Substitutions in a nanobody designed against a DUF7673 protein

The target is a DUF7673 domain-containing protein from Hyphomicrobiales.

Target sequence: MDETTRAAFERLLTIARSDTGQSRRVADFILAWWNAMDLGGFDIADLFAVDEAIARDMATVFAYVASRPVAEYPEAYRTEIEDVIQQWRPDVWAKATEAV

Starting nanobody, numbered sequentially along the chain: QVQLVESGGGLVQAGGSLRLSCAVSGRLNRYYYVGWFRQAPGKEREFVATISWGDGSTLYADSVKGRFTISRDTAKNMVFLQMNSLKIEDTALYYCAVANTILGPNVVSPSSYDYWGQGTQVTVSS

Folding the sequences together gives this model.
Amino acid sequence: MDETTRAAFERLLTIARSDTGQSRRVADFILAWWNAMDLGGFDIADLFAVDEAIARDMATVFAYVASRPVAEYPEAYRTEIEDVIQQWRPDVWAKATEAV
Amino acid sequence: QVQLVESGGGLVQAGGSLRLSCAVSGRLNRYYYVGWFRQAPGKEREFVATISWGDGSTLYADSVKGRFTISRDTAKNMVFLQMNSLKIEDTALYYCAVANTILGPNVVSPSSYDYWGQGTQVTVSS
């Protein structure tokens, strides 16, 4: 991951870990890359519902993902992404990590 | 705490078949995948096949598609790899592994698998 994409992703991750109206939409974007099947997809129309700077950072990250010849995930940020899952998908987190 | 024990490896002639087994101890939920990886000497560990514990969905490496079949028995907590039409290039140490896709999303990457068996050797001779 190049420095421009890394910086864009880290800004998005900071926003996703806060608790504003835009934070949920940014979390949806990050989690759609992580595991859309179990954590939900990203509604492209939400690009109209976030600040322009946030939408540009999403476009930067999306362009990076689109350029990958094989599946690649932001695994270096696993700890931070787990926090996002716990905050925005608490029922999934509980089920996935519960010893049953 | 998940523990895995592979069995069924051995020596087989090219064109032959083997069936690998993986006994999984510990409780798996719907978010788990159980997969097979292999490692030949001097090479990186490579993805072979994986199966969802949730719905039984499967995924195969292109190199084994049509020749290998992964299956599961959830009642016995076991996963199997049926290997047909074996080639010399299938020679490797075969590992069974478990991933929780909430914690590790790339089910074809070894990095998503947190628990590994010790491996079983498959050797294909001409």
């Amino acid at each position: 991951m190049d420095e421009t994409t890394r910086a864009a992703f880290e800004r998005l991750l900071t926003i996703a870990r806060s608790d504003t109206g835009q934070s949920r939409r940014v979390a949806d974007f990050i989690l759609a890359w992580w595991n859309a099947m179990d954590l939900g997809g990203f509604d492209i129309a939400d690009l109209f519902a976030v600040d322009e700077a946030i939408a540009r950072d999403m476009a930067t990250v999306f362009a990076y993902v689109a350029s990958r010849p094989v599946a690649e995930y932001p695994e270096a940020y696993r700890t931070e992404i787990e926090d996002v899952i716990q905050q925005w998908r608490p029922d999934v987190w509980a089920k996935a990590t519960e010893a049953v | 705490q998940v523990q895995l024990v592979e069995s069924g490896g051995g020596l087989v002639q090219a064109g032959g078949s083997l069936r690998l087994s993986c006994a999984v101890s510990g409780r798996l939920n719907r978010y788990y995948y159980v997969g097979w990886f292999r490692q030949a000497p001097g090479k990186e560990r490579e993805f072979v096949a994986t199966i969802s514990w949730g719905d039984g969905s499967t995924l195969y490496a292109d190199s084994v598609k049509g020749r290998f079949t992964i299956s599961r028995d959830t009642a016995k907590n076991m996963v199997f790899l049926q290997m047909n039409s074996l080639k010399i290039e299938d020679t490797a140490l075969y590992y069974c592994a478990v991933a929780n896709t909430i914690l590790g999303p790339n089910v074809v990457s070894p990095s998503s698998y947190d628990y590994w068996g010790q491996g079983t050797q498959v050797t294909v001779s001409s």

All structures and changes in binding described here were predicted by computation, and none was measured.

1. The first round made L103D/N106K/S112Y in CDR3 of the starting nanobody, which served as the template. L103 lay against target E82 and W93 and hydrogen-bonded through its backbone to target R78. N106 rested on target Y73, and S112 had no lasting contact. Predicted binding was much weaker, and the variant could not be placed reliably on the target. An aspartate beside the acidic E82, in a spot that had held a hydrophobic side chain, was a plausible cause, although the three substitutions were not separated.

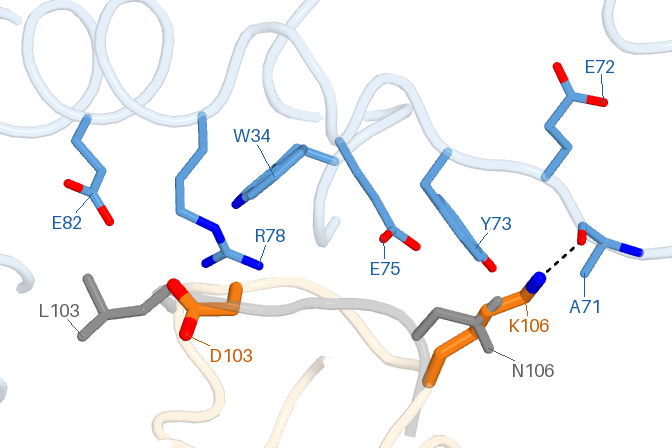
L103D and N106K near target W34, Y73, R78 and E82, with old side chains in gray, new ones in orange and target residues in blue. Only one of the repeated predictions is pictured each time, with dashes for its possible hydrogen bonds; the text follows the consensus of the predictions, so the two can differ.

2. V108P replaced a CDR3 valine that made no persistent contact with the target. Computed binding went down sharply, and no dependable complex emerged. The contacts did not explain this, though proline restricts the backbone and may have altered the shape of the loop in this template.

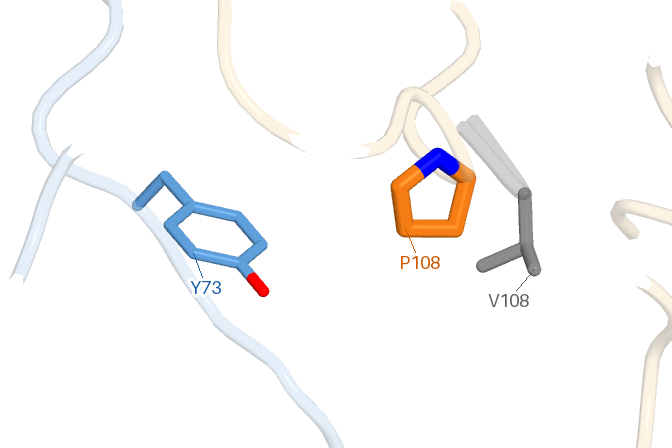
The nanobody's V108P substitution, shown with target Y73.

3. Y31F removed the hydroxyl from a CDR1 tyrosine that sat against target D38, V92, K95 and A96. The variant was expected to be a far weaker binder, and its position on the target was uncertain. Phenylalanine preserves the ring, and no hydrogen bond had been assigned to the hydroxyl, so the size of the loss had no clear structural explanation.

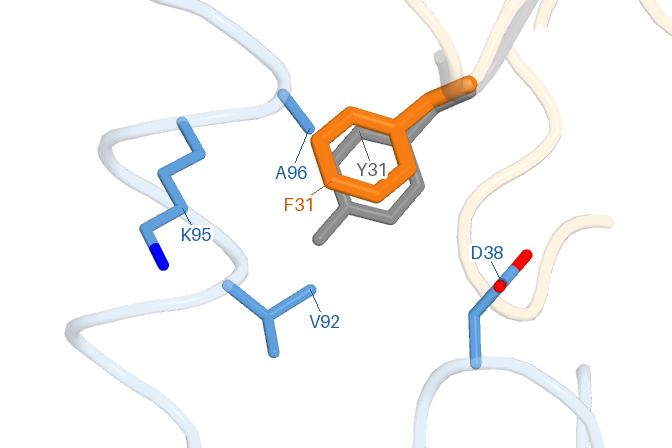
Y31F laid onto the template's pose, among target D38, V92, K95 and A96.

4. Y31F was next combined with two CDR3 substitutions, as Y31F/T101P/G104Y. Besides the Y31 contacts just described, the template had hydrogen bonds from T101 to target N35 and D38, while G104 only grazed target W34 and R78. Predicted binding was essentially unchanged, and the template was retained. F31 met the same four target residues as the tyrosine had. P101 lost the hydrogen bonds and merely brushed target W34, N35 and D38, but Y104 now lay against target R78. An aromatic ring can pair well with the flat, charged end of an arginine, so this contact may have offset losses elsewhere.

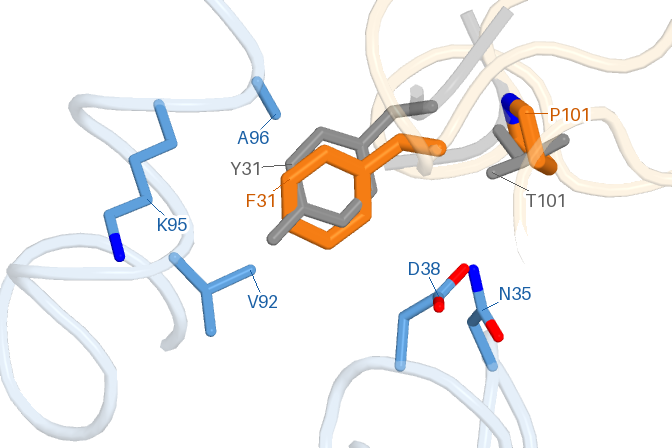
Y31F and T101P beside target N35, D38, V92, K95 and A96.

5. T101P was then tested alone, replacing the threonine that bonded to target N35 and D38 through its side chain and to N35 through its backbone. It was predicted to be severely damaging and gave no trustworthy binding arrangement. Proline has neither a hydroxyl nor a backbone NH, which probably accounted for the cost. Since both Y31F and T101P had fared badly alone, the result suggested that G104Y had compensated in round 4.

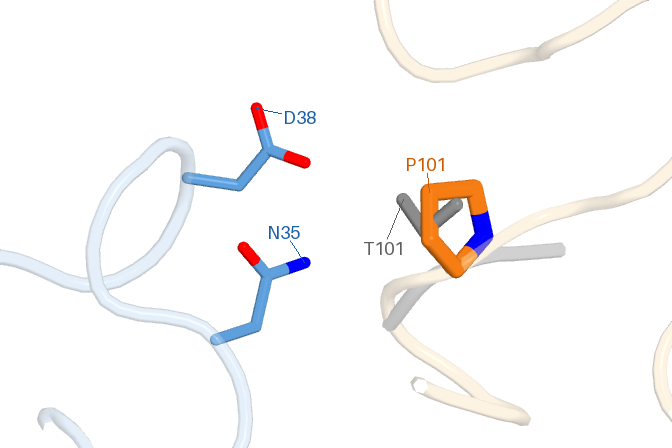
T101P next to target N35 and D38.

6. Y31L/N106Y/S112E altered the CDR1 ring that met target D38, V92, K95 and A96, the CDR3 asparagine on target Y73, and a serine with no regular partner. Computed binding fell steeply, leaving the complex poorly defined. Leucine may have covered the surface at position 31 less well than a flat ring, but either CDR3 substitution could also have been responsible.

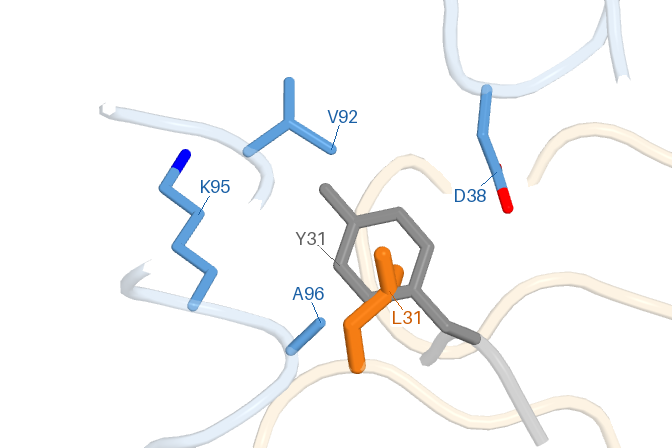
Y31L facing target D38, V92, K95 and A96.

7. I102L exchanged a CDR3 isoleucine for its isomer. I102 nestled among target D38, L39, I85, V92 and A96, with a backbone hydrogen bond to target W34. Predicted binding was far weaker, and no reliable placement was found. Leucine is similarly hydrophobic but branches one carbon farther from the backbone, so this largely nonpolar pocket appeared to be selective for shape.

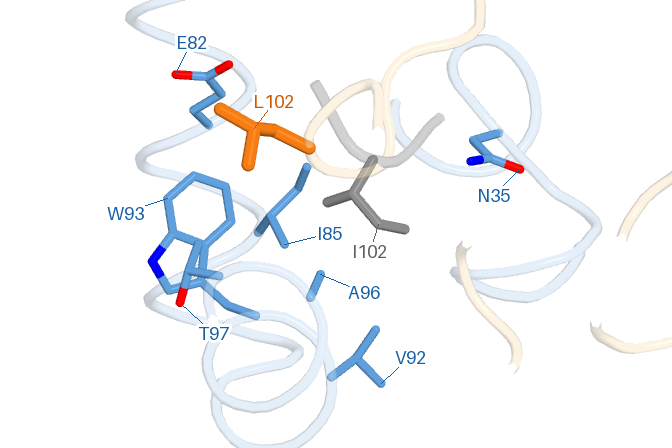
I102L surrounded by target residues including I85, V92, W93 and A96.

8. P105I replaced the CDR3 proline that lay against target W34 and Y73. The product was expected to be a much weaker binder, with no convincing fit to the target. Proline rings stack well on aromatic side chains and also stiffen a loop, and isoleucine probably supplied neither property despite being nonpolar.

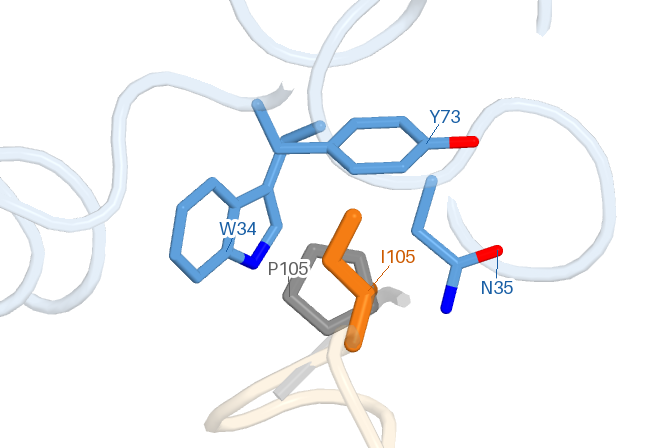
P105I alongside target W34, N35 and Y73.

9. In CDR1, N29L replaced an asparagine that hydrogen-bonded to the backbone of target K95. Computed binding dropped a long way, and the variant's location on the target was unresolved. A leucine side chain cannot form that bond, so the substitution likely removed a polar anchor near the end of the target's last helix.

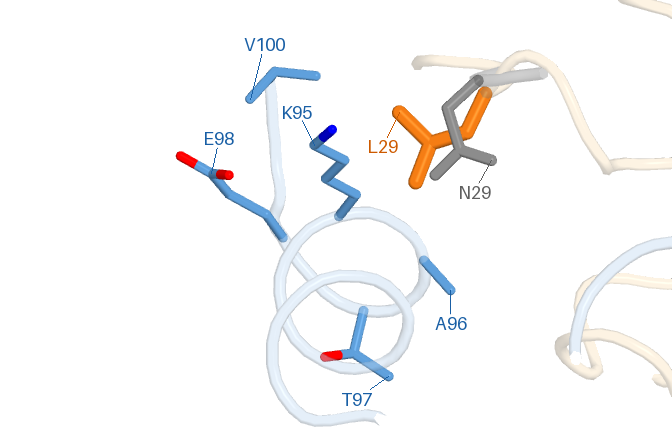
N29L superimposed on the template's pose, near target K95, A96 and E98.

10. N106R lengthened the CDR3 residue resting on target Y73 and gave it a positive charge. This was predicted to be highly damaging, and no well-defined complex resulted. Arginine might seem suited to the nearby target E75, but lysine and tyrosine at this position had also appeared in much poorer variants. The site may have had little room for a larger side chain, though only arginine was tested alone.

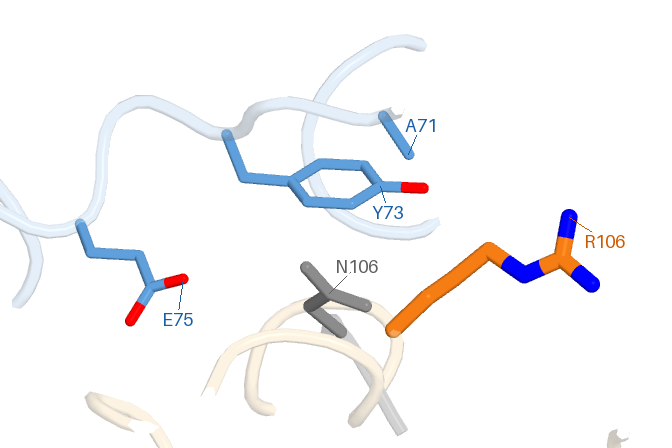
N106R near target A71, Y73 and E75.

11. Y31F/G104Y/V108P brought together three earlier substitutions. In the template, Y31 contacted target D38, V92, K95 and A96, G104 only skimmed target W34 and R78, and V108 had no stable partner. Predicted binding was much stronger, and this variant became the template, carrying all three substitutions forward. F31 kept the tyrosine's contacts, Y104 lay against target R78, and P108 still had no steady contact. The ring on R78 was the most evident gain, and unlike in round 4, it came with T101 intact. However, G104Y was never tested alone, and P108 may have helped to shape the altered loop. Two substitutions that had each been predicted to be damaging were thus accommodated in combination.

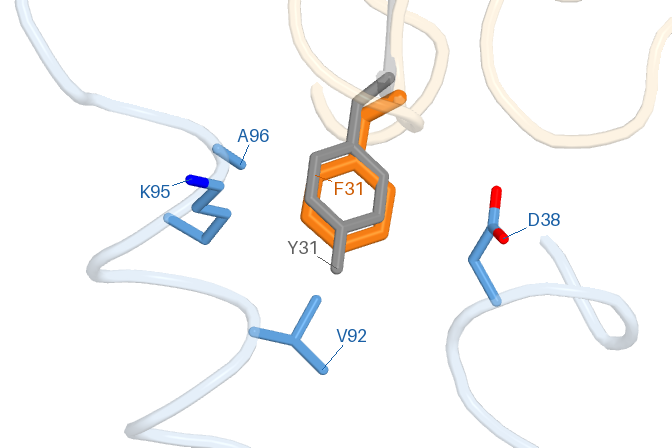
Y31F, as made in round 11, with target D38, V92, K95 and A96.

12. D55G removed a CDR2 side chain that made only glancing contact with target M37. Computed binding went down relative to the new template, which was kept. G55 had no consistent contact, while the nanobody's N29 gained a hydrogen bond to the backbone of target A96. These small shifts did not readily explain the decline, and glycine may simply have made CDR2 more flexible.

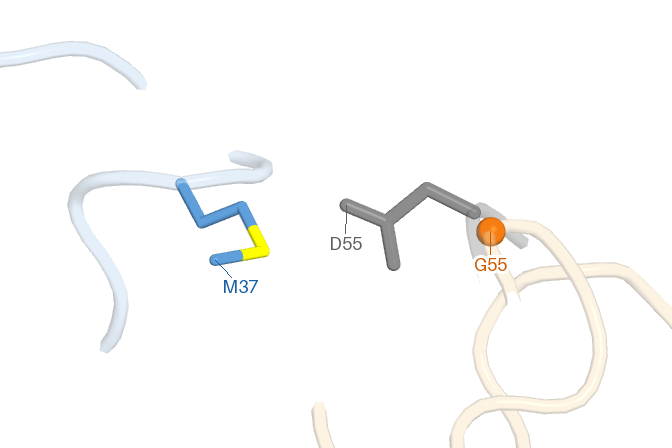
D55G beside target M37.

13. G26L/Y104W/P105L changed a CDR1 glycine that just reached target V100, the CDR3 tyrosine on target R78, and the proline on target W34 and Y73. The variant was expected to be a far weaker binder and could not be positioned with confidence. Loss of the proline was a likely contributor, given round 8, so the round did not establish whether tryptophan could serve at position 104.

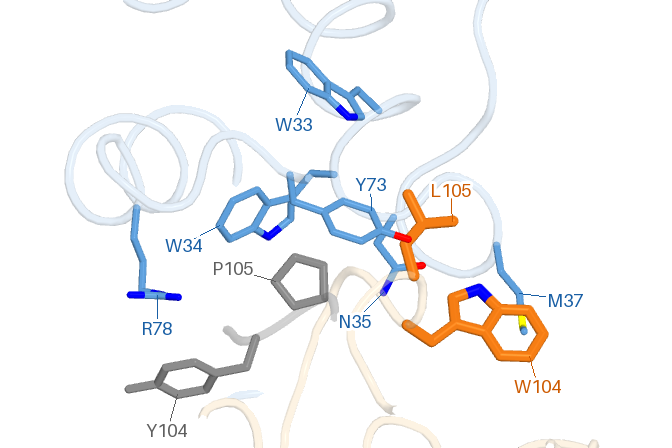
P105L and Y104W overlaid on the template's pose, with target W34, Y73 and R78 among the residues drawn.

14. R27D/Y104D/P105S reversed the charge of a CDR1 residue that lightly touched target V100, and replaced the CDR3 rings lying on target R78 (Y104) and on target W34 and Y73 (P105). Predicted binding was much weaker, with no credible docking arrangement. Aspartate could in principle pair with R78, but two small polar residues probably could not replace the surface the rings had covered. The individual effects remained unknown.

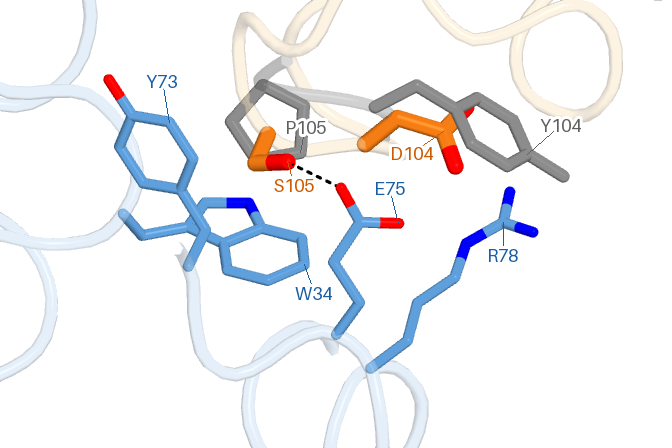
P105S and Y104D near target W34, Y73, E75 and R78.

15. R27W/Y32F/P105W altered two CDR1 residues at target V100, which R27 brushed and Y32 contacted more fully, together with the proline on target W34 and Y73. Computed binding went down greatly, and the complex was again uncertain. Tryptophan may have been too bulky for the proline's place, although the CDR1 substitutions could have contributed. Every variant lacking P105 had fared poorly, whether the replacement was aliphatic, polar or aromatic.

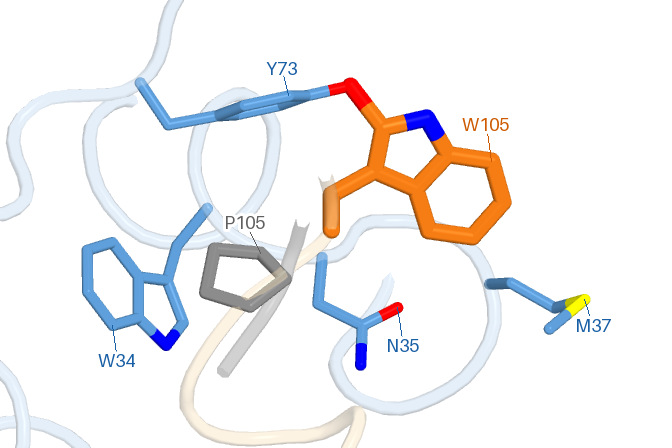
P105W with target W34, N35, M37 and Y73.

16. D114E lengthened an acidic CDR3 side chain by one carbon. D114 had formed a salt bridge with target R78 in the starting nanobody, but had no lasting target contact in the current template. The substitution was predicted to be advantageous and was carried forward. E114 made no persistent contact either, so the contacts did not account for the gain. An effect on loop conformation or longer-range electrostatics was possible.

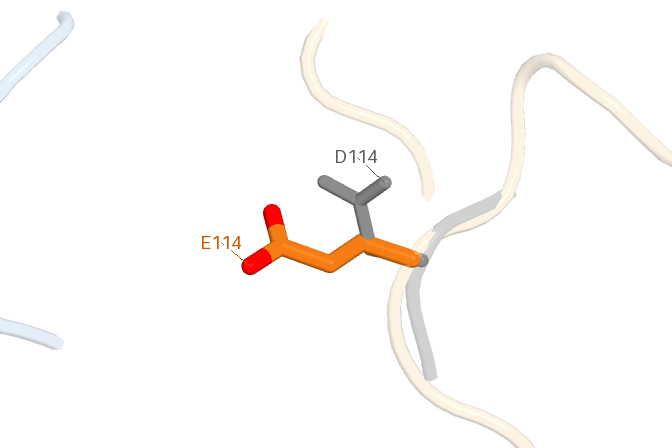
D114E in the nanobody, with no target residue close enough to be drawn.

The best design overall was Y31F/G104Y/V108P/D114E. It had a confidently modelled interface and was expected to be a much stronger binder than the starting nanobody.

Final sequence: QVQLVESGGGLVQAGGSLRLSCAVSGRLNRFYYVGWFRQAPGKEREFVATISWGDGSTLYADSVKGRFTISRDTAKNMVFLQMNSLKIEDTALYYCAVANTILYPNVPSPSSYEYWGQGTQVTVSS

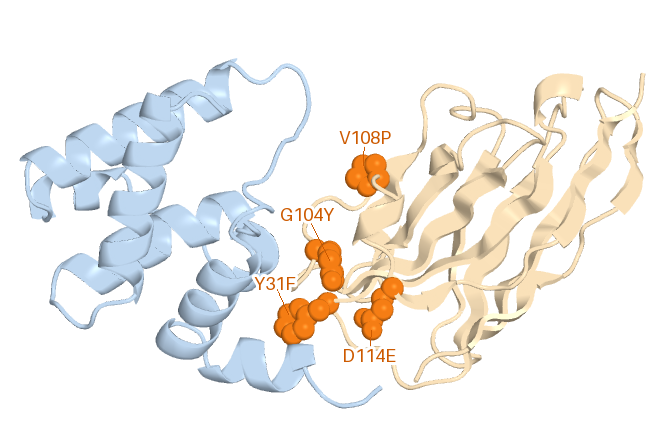
The whole final complex, with the target in pale blue, the nanobody in pale orange and the side chains that differ from the start as orange spheres.

Against this target, the predictions favored a CDR3 with closely fitted side chains: isoleucine at 102 in the pocket around target L39, I85, V92 and A96, leucine at 103 against target E82 and W93, proline at 105 on target W34 and Y73, and a compact asparagine at 106 on Y73. Tyrosine at 104 added contact with target R78, and the best design paired it with P108 and E114, whose roles appeared indirect. CDR1 supplied an aromatic ring at 31 against target D38, V92, K95 and A96, while Y32 and framework V2 met target V100. Hydrogen bonds from the nanobody's N29, N100 and T101 secured the target's K95 backbone, A96 backbone and N35, respectively.

The predictions argued against reshaping I102, replacing P105, enlarging N106, removing the polar groups of N29 or T101, putting glycine at 55 and, less certainly, placing an acid at 103. They supported F31 and P108 only in combinations that included Y104, so neither should be assumed to help alone.